The target is an ImmA/IrrE family metallo-endopeptidase from Pediococcus.

Target sequence: MDNLMTFLRDYAFSNQIGYQFDSIRKPDQAPKSDFSLRVVFMNNNWKNPNEIPFQFAHEISHILNGDSGSNNFCASSIYIKEEYAANKRATEILLEYCDLNNLAYFDSVKFMLAFGIPLKVGYVVDEVFKEHFGVQYSESYCEM

Starting minibinder sequence: SKRTVEMYWFAKTQKEGEALAEEWKQKLLKEYGVEDESKVKVTIFFSEPVNRVTVELLLNDNDN

Structure prediction before any mutation:
Amino acid sequence: MDNLMTFLRDYAFSNQIGYQFDSIRKPDQAPKSDFSLRVVFMNNNWKNPNEIPFQFAHEISHILNGDSGSNNFCASSIYIKEEYAANKRATEILLEYCDLNNLAYFDSVKFMLAFGIPLKVGYVVDEVFKEHFGVQYSESYCEM
Amino acid sequence: SKRTVEMYWFAKTQKEGEALAEEWKQKLLKEYGVEDESKVKVTIFFSEPVNRVTVELLLNDNDN
């Protein structure tokens, strides 16, 4: 986990994205990003610590995707699209980490368990795996 | 348990970096009710083409 956070901090730096890690906030305060400041605000006291690396990648991805609203804008169709795209890029960032560190996760469920990715994101992870591993990704085909 | 806020920021100029660091220093002091400004350490590391700004608040378990 420390190697993953180091990778993500370096990833943010190489993209000129600032970040804050706050260990004083309440355990239920979600992370956020501010596009105009180009800063990600993380809660190191988050109630589910295993989720923090994916949260960081997700918030970094909001900035890279150009999501410039108030970070909590409630227009449902825009929010859904922005969250999907942020989850997709966050998954791609974590797969890059895996490739660079020779971590072989060809099963999306094992990948999600390894990186604390919430089950509700599973459909996005499945789509990224199909794209990343190409037509040879056999989730539905080989699991028969 | 450590009670810290660590912030890294990128600024195009040293003057912008100093202004951002002071703004965030005051925000952190106010947010957490800290009167002792020495609890916040500010470092500006010059790196071409941008300045790296670090603002760190460090509290004990018994601090505000």

All structures here are computed models, so every effect on binding is a prediction rather than a measurement.

## T4V

T4, in the binder's first strand, shares a backbone hydrogen bond with target S23. Does T4V damage binding?

It does; predicted binding suffers badly, and the mutant has no reliable placement on the target. Valine is close to threonine in shape but has a methyl in place of the hydroxyl, so a polar group may matter here. The starting design remains the parent, the best design so far and the basis for the next mutant.

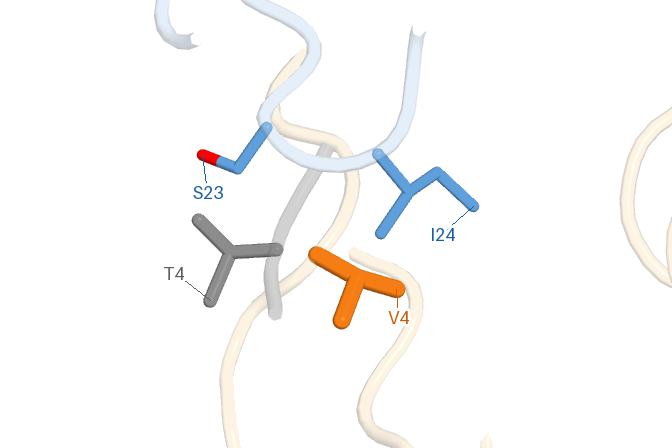
T4V beside target S23 and I24, with the old side chain in gray, the new one in orange and target residues in blue. These views use one predicted model apiece and draw its polar contacts as dashes; the text goes by what most predictions agree on, which may be fewer bonds.

## R3K

R3, in the binder loop leading into that strand, rests against target I24. Does R3K improve or worsen binding?

It worsens predicted binding. K3 keeps the positive charge but only grazes I24, which suggests that arginine's longer reach and broad, flat tip supply packing that charge alone cannot replace.

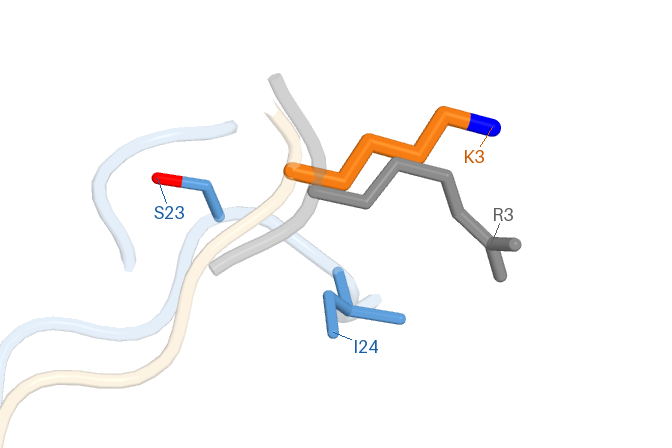
R3K with target S23 and I24.

## T4V and M7P

In the binder's first strand, T4 pairs with the backbone of target S23, and M7 lies against target Q20. What do T4V and M7P together do to recognition of the target?

Modelled recognition suffers greatly, and no convincing complex forms. Proline lacks a backbone NH and tends to disrupt strands, but T4V is already very harmful alone, so the effect of M7P cannot be separated out.

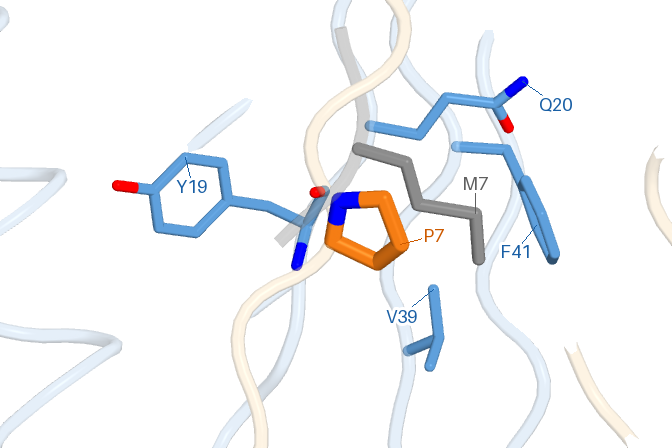
M7P with target Y19, Q20, V39 and F41.

## R3Y

R3Y puts an aromatic ring in place of the binder arginine that leans on target I24. Is binding tighter, looser or the same?

Much looser, by prediction, with no dependable bound arrangement to inspect. Since lysine also falls short, this position may need arginine's particular combination of a flexible stem and a flat, charged end.

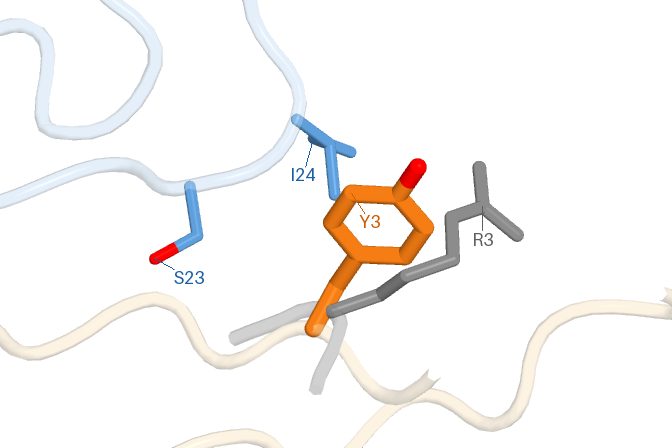
R3Y near target S23 and I24.

## V5I

V5, in the binder's first strand, nestles among target Q20, D22 and I24. Does V5I send binding up, down or flat?

Sharply down in the prediction, and the binder's position on the target becomes uncertain. Isoleucine is only one carbon larger, so the likely explanation is a snug site that valine already fills.

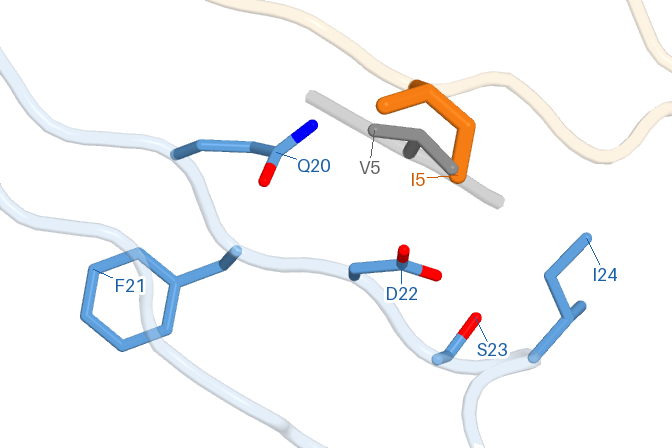
V5I alongside the target stretch from Q20 to I24.

## Y8L

Farther along the strand, binder Y8 touches target F13 and Y19 and forms a backbone hydrogen bond with Y19. Can the Y8L mutant out-bind the parent?

Yes, it is predicted to. L8 keeps both the backbone bond and the packing with Y19, though it gives up the contact with F13. A smaller hydrophobic side chain may sit more comfortably beside these rings, but no added contact explains the gain. This mutant becomes the parent.

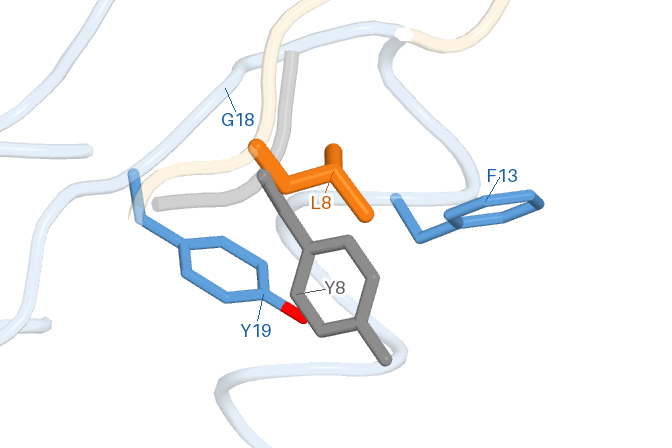
Y8L with target F13, G18 and Y19.

## T54V

T54 lies in the binder's third strand and has no lasting contact with the target. Does T54V harm binding?

It doesn't; computed binding holds about steady. V54 also stays clear of the target, and both side chains suit a strand, which may be why the exchange matters little. The parent keeps T54.

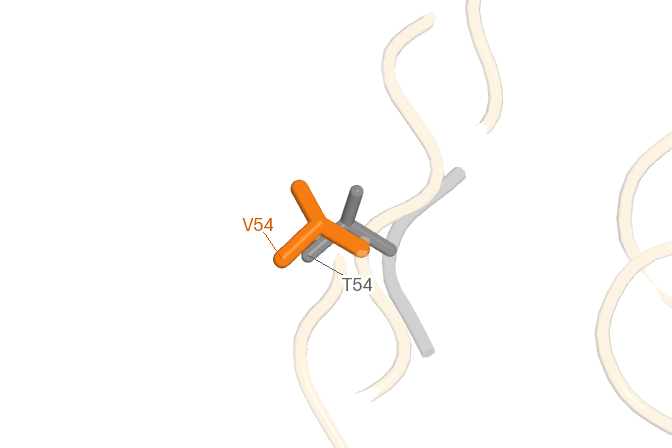
T54V, with no target residue near enough to draw.

## T4V on the Y8L parent

Binder T4 still pairs with the backbone of target S23. With L8 in place, does T4V improve or worsen binding?

It greatly worsens predicted binding. V4 keeps the S23 bond and adds packing against target I24, while binder W9 gains contact with target V39. However, binder V5 loses target D22, and binder L59 loses I24. The replacement may shift the fit around that target loop, costing more than the new contacts return.

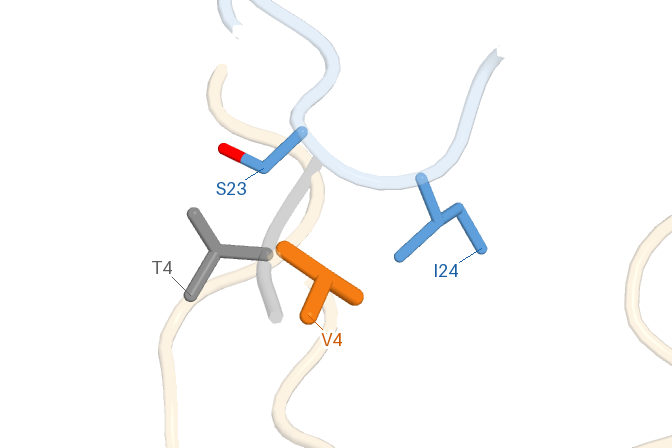
T4V with target S23 and I24.

## E6D

E6, in the binder's first strand, forms a salt bridge with target R9 and a backbone hydrogen bond with target F21. How does E6D affect recognition?

Recognition is expected to suffer severely. D6 keeps the backbone bond but loses the salt bridge, probably because aspartate is a carbon shorter. Packing shifts too: binder L8 and V50 meet target F13 as binder R52 leaves it, binder W9 meets target V39, and binder L59 leaves target I24. Keeping the charge without the reach appears insufficient.

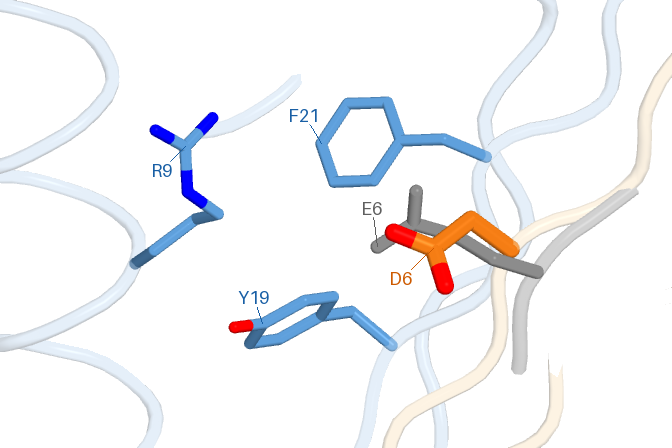
E6D with target R9, Y19 and F21.

## R3L and V5N

Binder R3 and V5 both touch target I24, and V5 also meets target Q20 and D22. What is the verdict on R3L with V5N: tighter, looser or the same?

Far looser in the model, which finds no trustworthy docking. Asparagine brings a polar amide into a closely packed site, and leucine removes arginine's reach and charge. Both positions are sensitive to other replacements, so either change could be responsible.

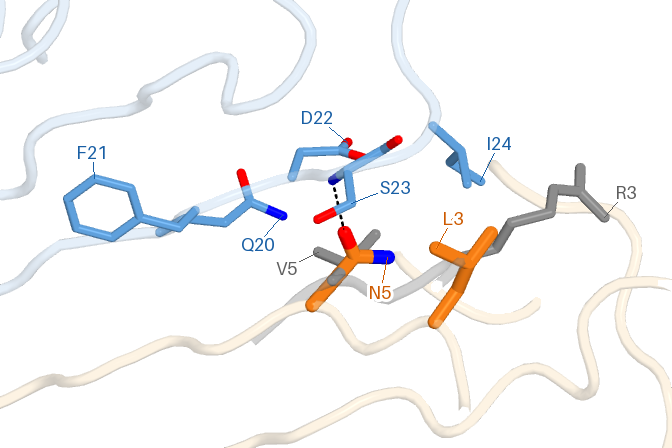
V5N and R3L beside the target stretch from Q20 to I24.

## Y32V

From the binder's helix, Y32 hydrogen-bonds to target D22 and presses against target I24. With Y32V, is binding up, down or flat?

Predicted binding is far down, and no well-defined complex emerges. Valine has neither the hydroxyl to bond with D22 nor the long ring to extend toward I24, so it probably removes both supports at once.

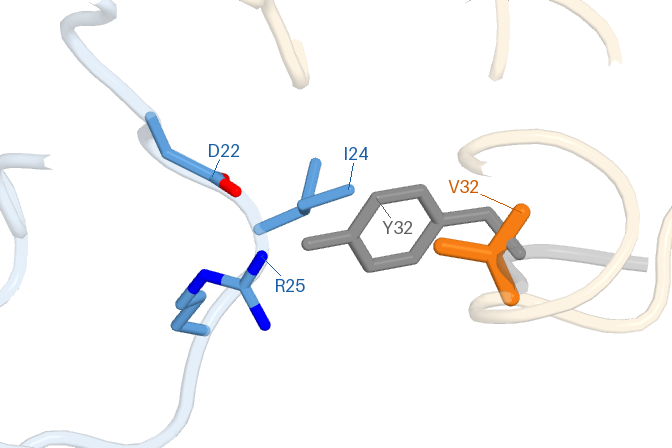
Y32V with target D22, I24 and R25.

## L59V

L59 reaches target I24 from the binder's third strand. Can L59V bind better than the parent?

No, it is predicted to fall far short. V59 has no stable contact with the target, and new packing between binder W9 and target V39 does not compensate. Valine is still hydrophobic but seems too short to reach I24 from here.

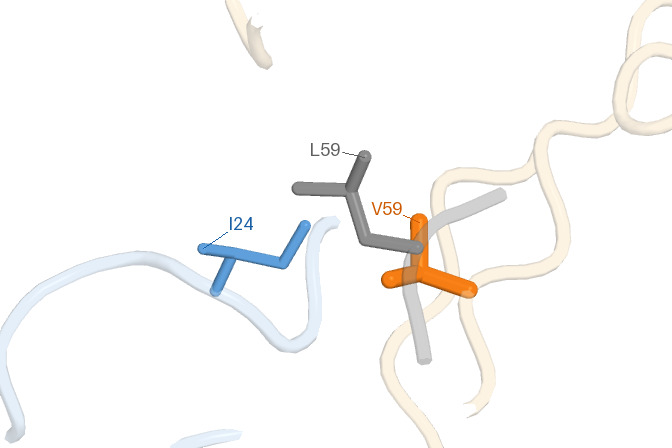
L59V with target I24.

## K2E

K2, in the binder's opening loop, only brushes target S23. Does reversing its charge with K2E damage binding?

It doesn't; modelled binding is essentially stable. E2 brushes S23 just as lightly, suggesting that charge matters little at this fringe of the interface. The replacement is not carried forward.

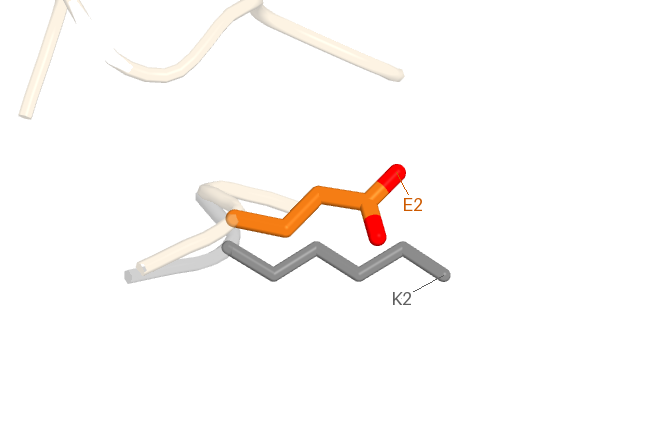
K2E, with no target residue close enough to be shown.

## W9L and F45Y

W9, in the binder's first strand, only skims target G18 and V39 in this parent, while F45, in its second strand, makes no sustained target contact. Do W9L and F45Y together improve or worsen binding?

They improve predicted binding greatly. L9 lightly touches V39, Y45 stays off the target, and binder L8 gains packing against target F13. Removing a bulky, poorly engaged tryptophan may let the strand settle, or Y45 may help through the binder's own fold. Neither is tested alone, so the credit belongs to the pair, and both join Y8L in the new parent.

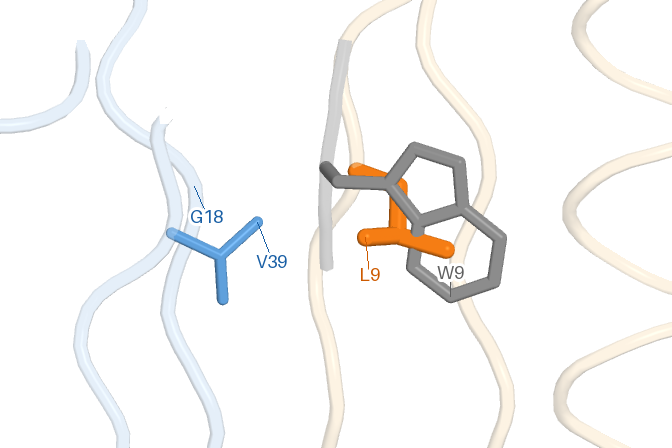
W9L with target G18 and V39.

## P49R

P49 sits in a binder loop without any persistent target contact. What effect does P49R have on recognition?

Computed recognition looks essentially the same. R49 finds no steady partner either. Elsewhere, binder L9 settles against target V39 while binder M7 loses target F41, changes that may offset each other. The parent keeps P49.

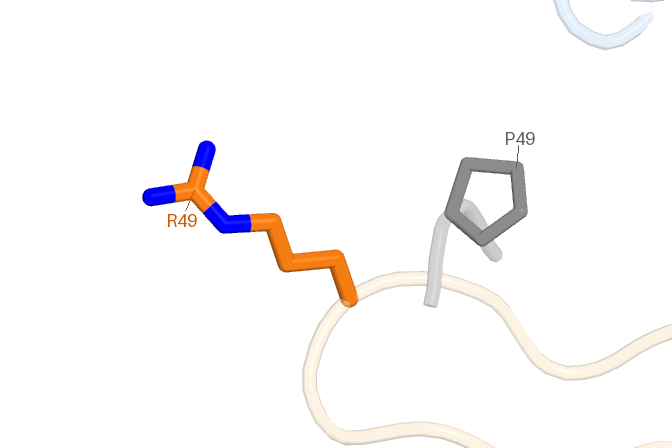
P49R, with the old binder laid onto the new pose and no target residue near enough to draw.

## T54V on the parent with L9 and Y45

T54, in the binder's third strand, remains away from the target. Does T54V now make binding tighter, looser or the same?

About the same, by prediction. V54 again makes no regular target contact, consistent with a position that has little say in recognition, and the parent is unchanged.

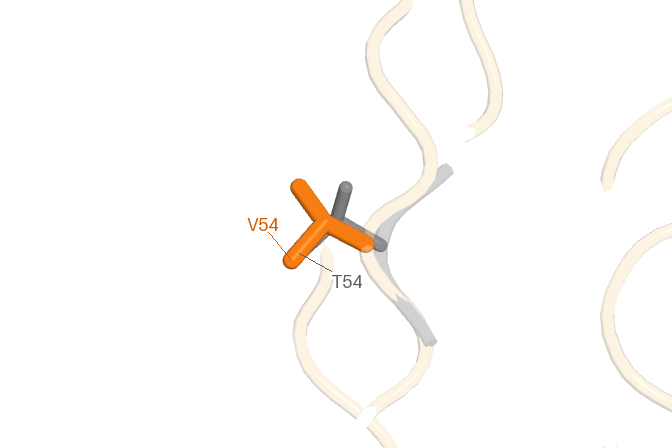
T54V, with no target residue within drawing range.

## T4Y

T4Y places a large ring on the binder residue whose backbone pairs with target S23. Does binding go up, go down or stay flat?

It stays roughly flat in the model. Y4 keeps the pairing, adds packing and another backbone-involving hydrogen bond with S23, and hydrogen-bonds to target N44. Binder K2 also gains a hydrogen bond with S23. These additions bring no clear benefit, so T4 stays. Tyrosine and threonine both carry a hydroxyl, which may explain why they suit this position when valine does not.

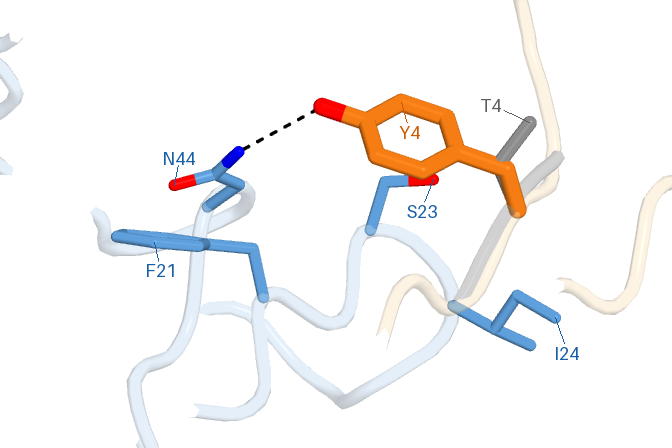
T4Y with target F21, S23, I24 and N44.

## D61L

D61, in the binder's C-terminal loop, has no consistent contact with the target. Can the D61L mutant out-bind the parent?

Yes, according to the prediction. L61 packs against target I24, plausibly because leucine offers that nonpolar side chain a better neighbour than charged aspartate does. Farther away, binder L9, S47 and V50 gain contacts with target V39, F13 and S14 respectively, while binder R52 leaves F13, so a broader adjustment may contribute. D61L is carried into the parent.

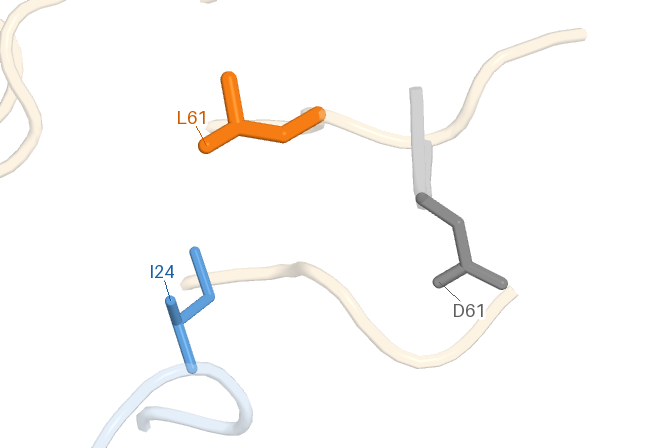
D61L beside target I24, with the old binder laid onto the new pose.

## K2E on the parent with L61

Binder K2 still makes only glancing contact with target S23 from the opening loop. Does K2E hurt binding in this setting?

It doesn't; expected binding hardly changes. E2 makes the same faint contact, again suggesting that the target is indifferent to the sign of the charge here. The parent keeps K2.

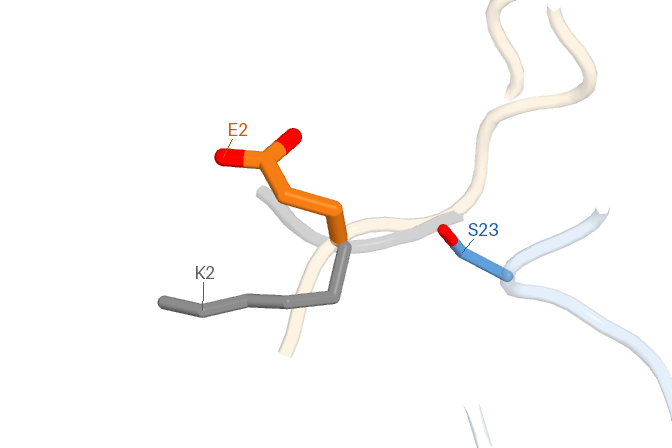
K2E with target S23.

## Which design ranks highest?

The best design carries Y8L, W9L, F45Y and D61L. It is predicted to bind far better than the starting design, and its interface is modelled with confidence.

Final sequence: SKRTVEMLLFAKTQKEGEALAEEWKQKLLKEYGVEDESKVKVTIYFSEPVNRVTVELLLNLNDN

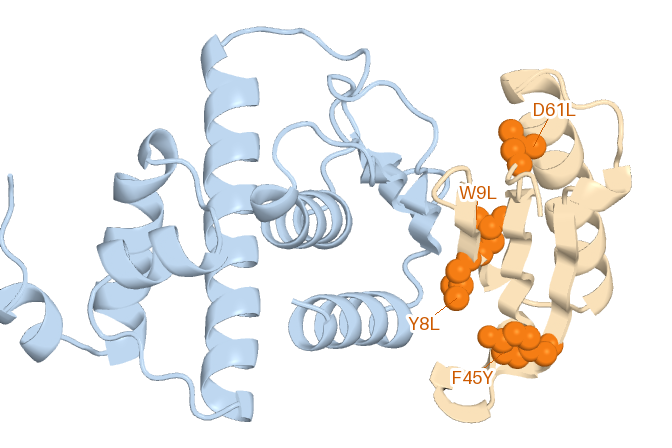
The whole final complex, with the target in pale blue, the binder in pale orange and the side chains that differ from the start as orange spheres.

## What does this target want from a binder?

The predictions favor a binder strand laid along the target's own, with backbone hydrogen bonds from binder positions 4, 6 and 8 to target S23, F21 and Y19. On that strand they favor threonine or tyrosine at 4, a compact valine at 5, and a glutamate at 6 long enough to reach target R9. Leucine is preferred to tyrosine at 8, and leucine at 9 does well when accompanied by tyrosine at 45. Binder M7 and W24 cover target F41, while binder F10 lies against target F13 and residues 16 to 18, though no mutant isolates their contributions.

The predictions also favor close packing around target I24. Binder V5, Y32 and L61 provide it in the best design, with Y32 also bonding to target D22. Binder R3 and L59 touch I24 in earlier parents and are worth keeping, since each replacement tried there lowers predicted binding. Binder positions 2, 49 and 54 tolerate the replacements tried, with little effect either way.

The changes to avoid are those that shorten a side chain that must reach its partner, as E6D, Y32V and L59V do, along with extra bulk at position 5 and valine at position 4. Around this part of the target, even a replacement that looks conservative can carry a large predicted cost.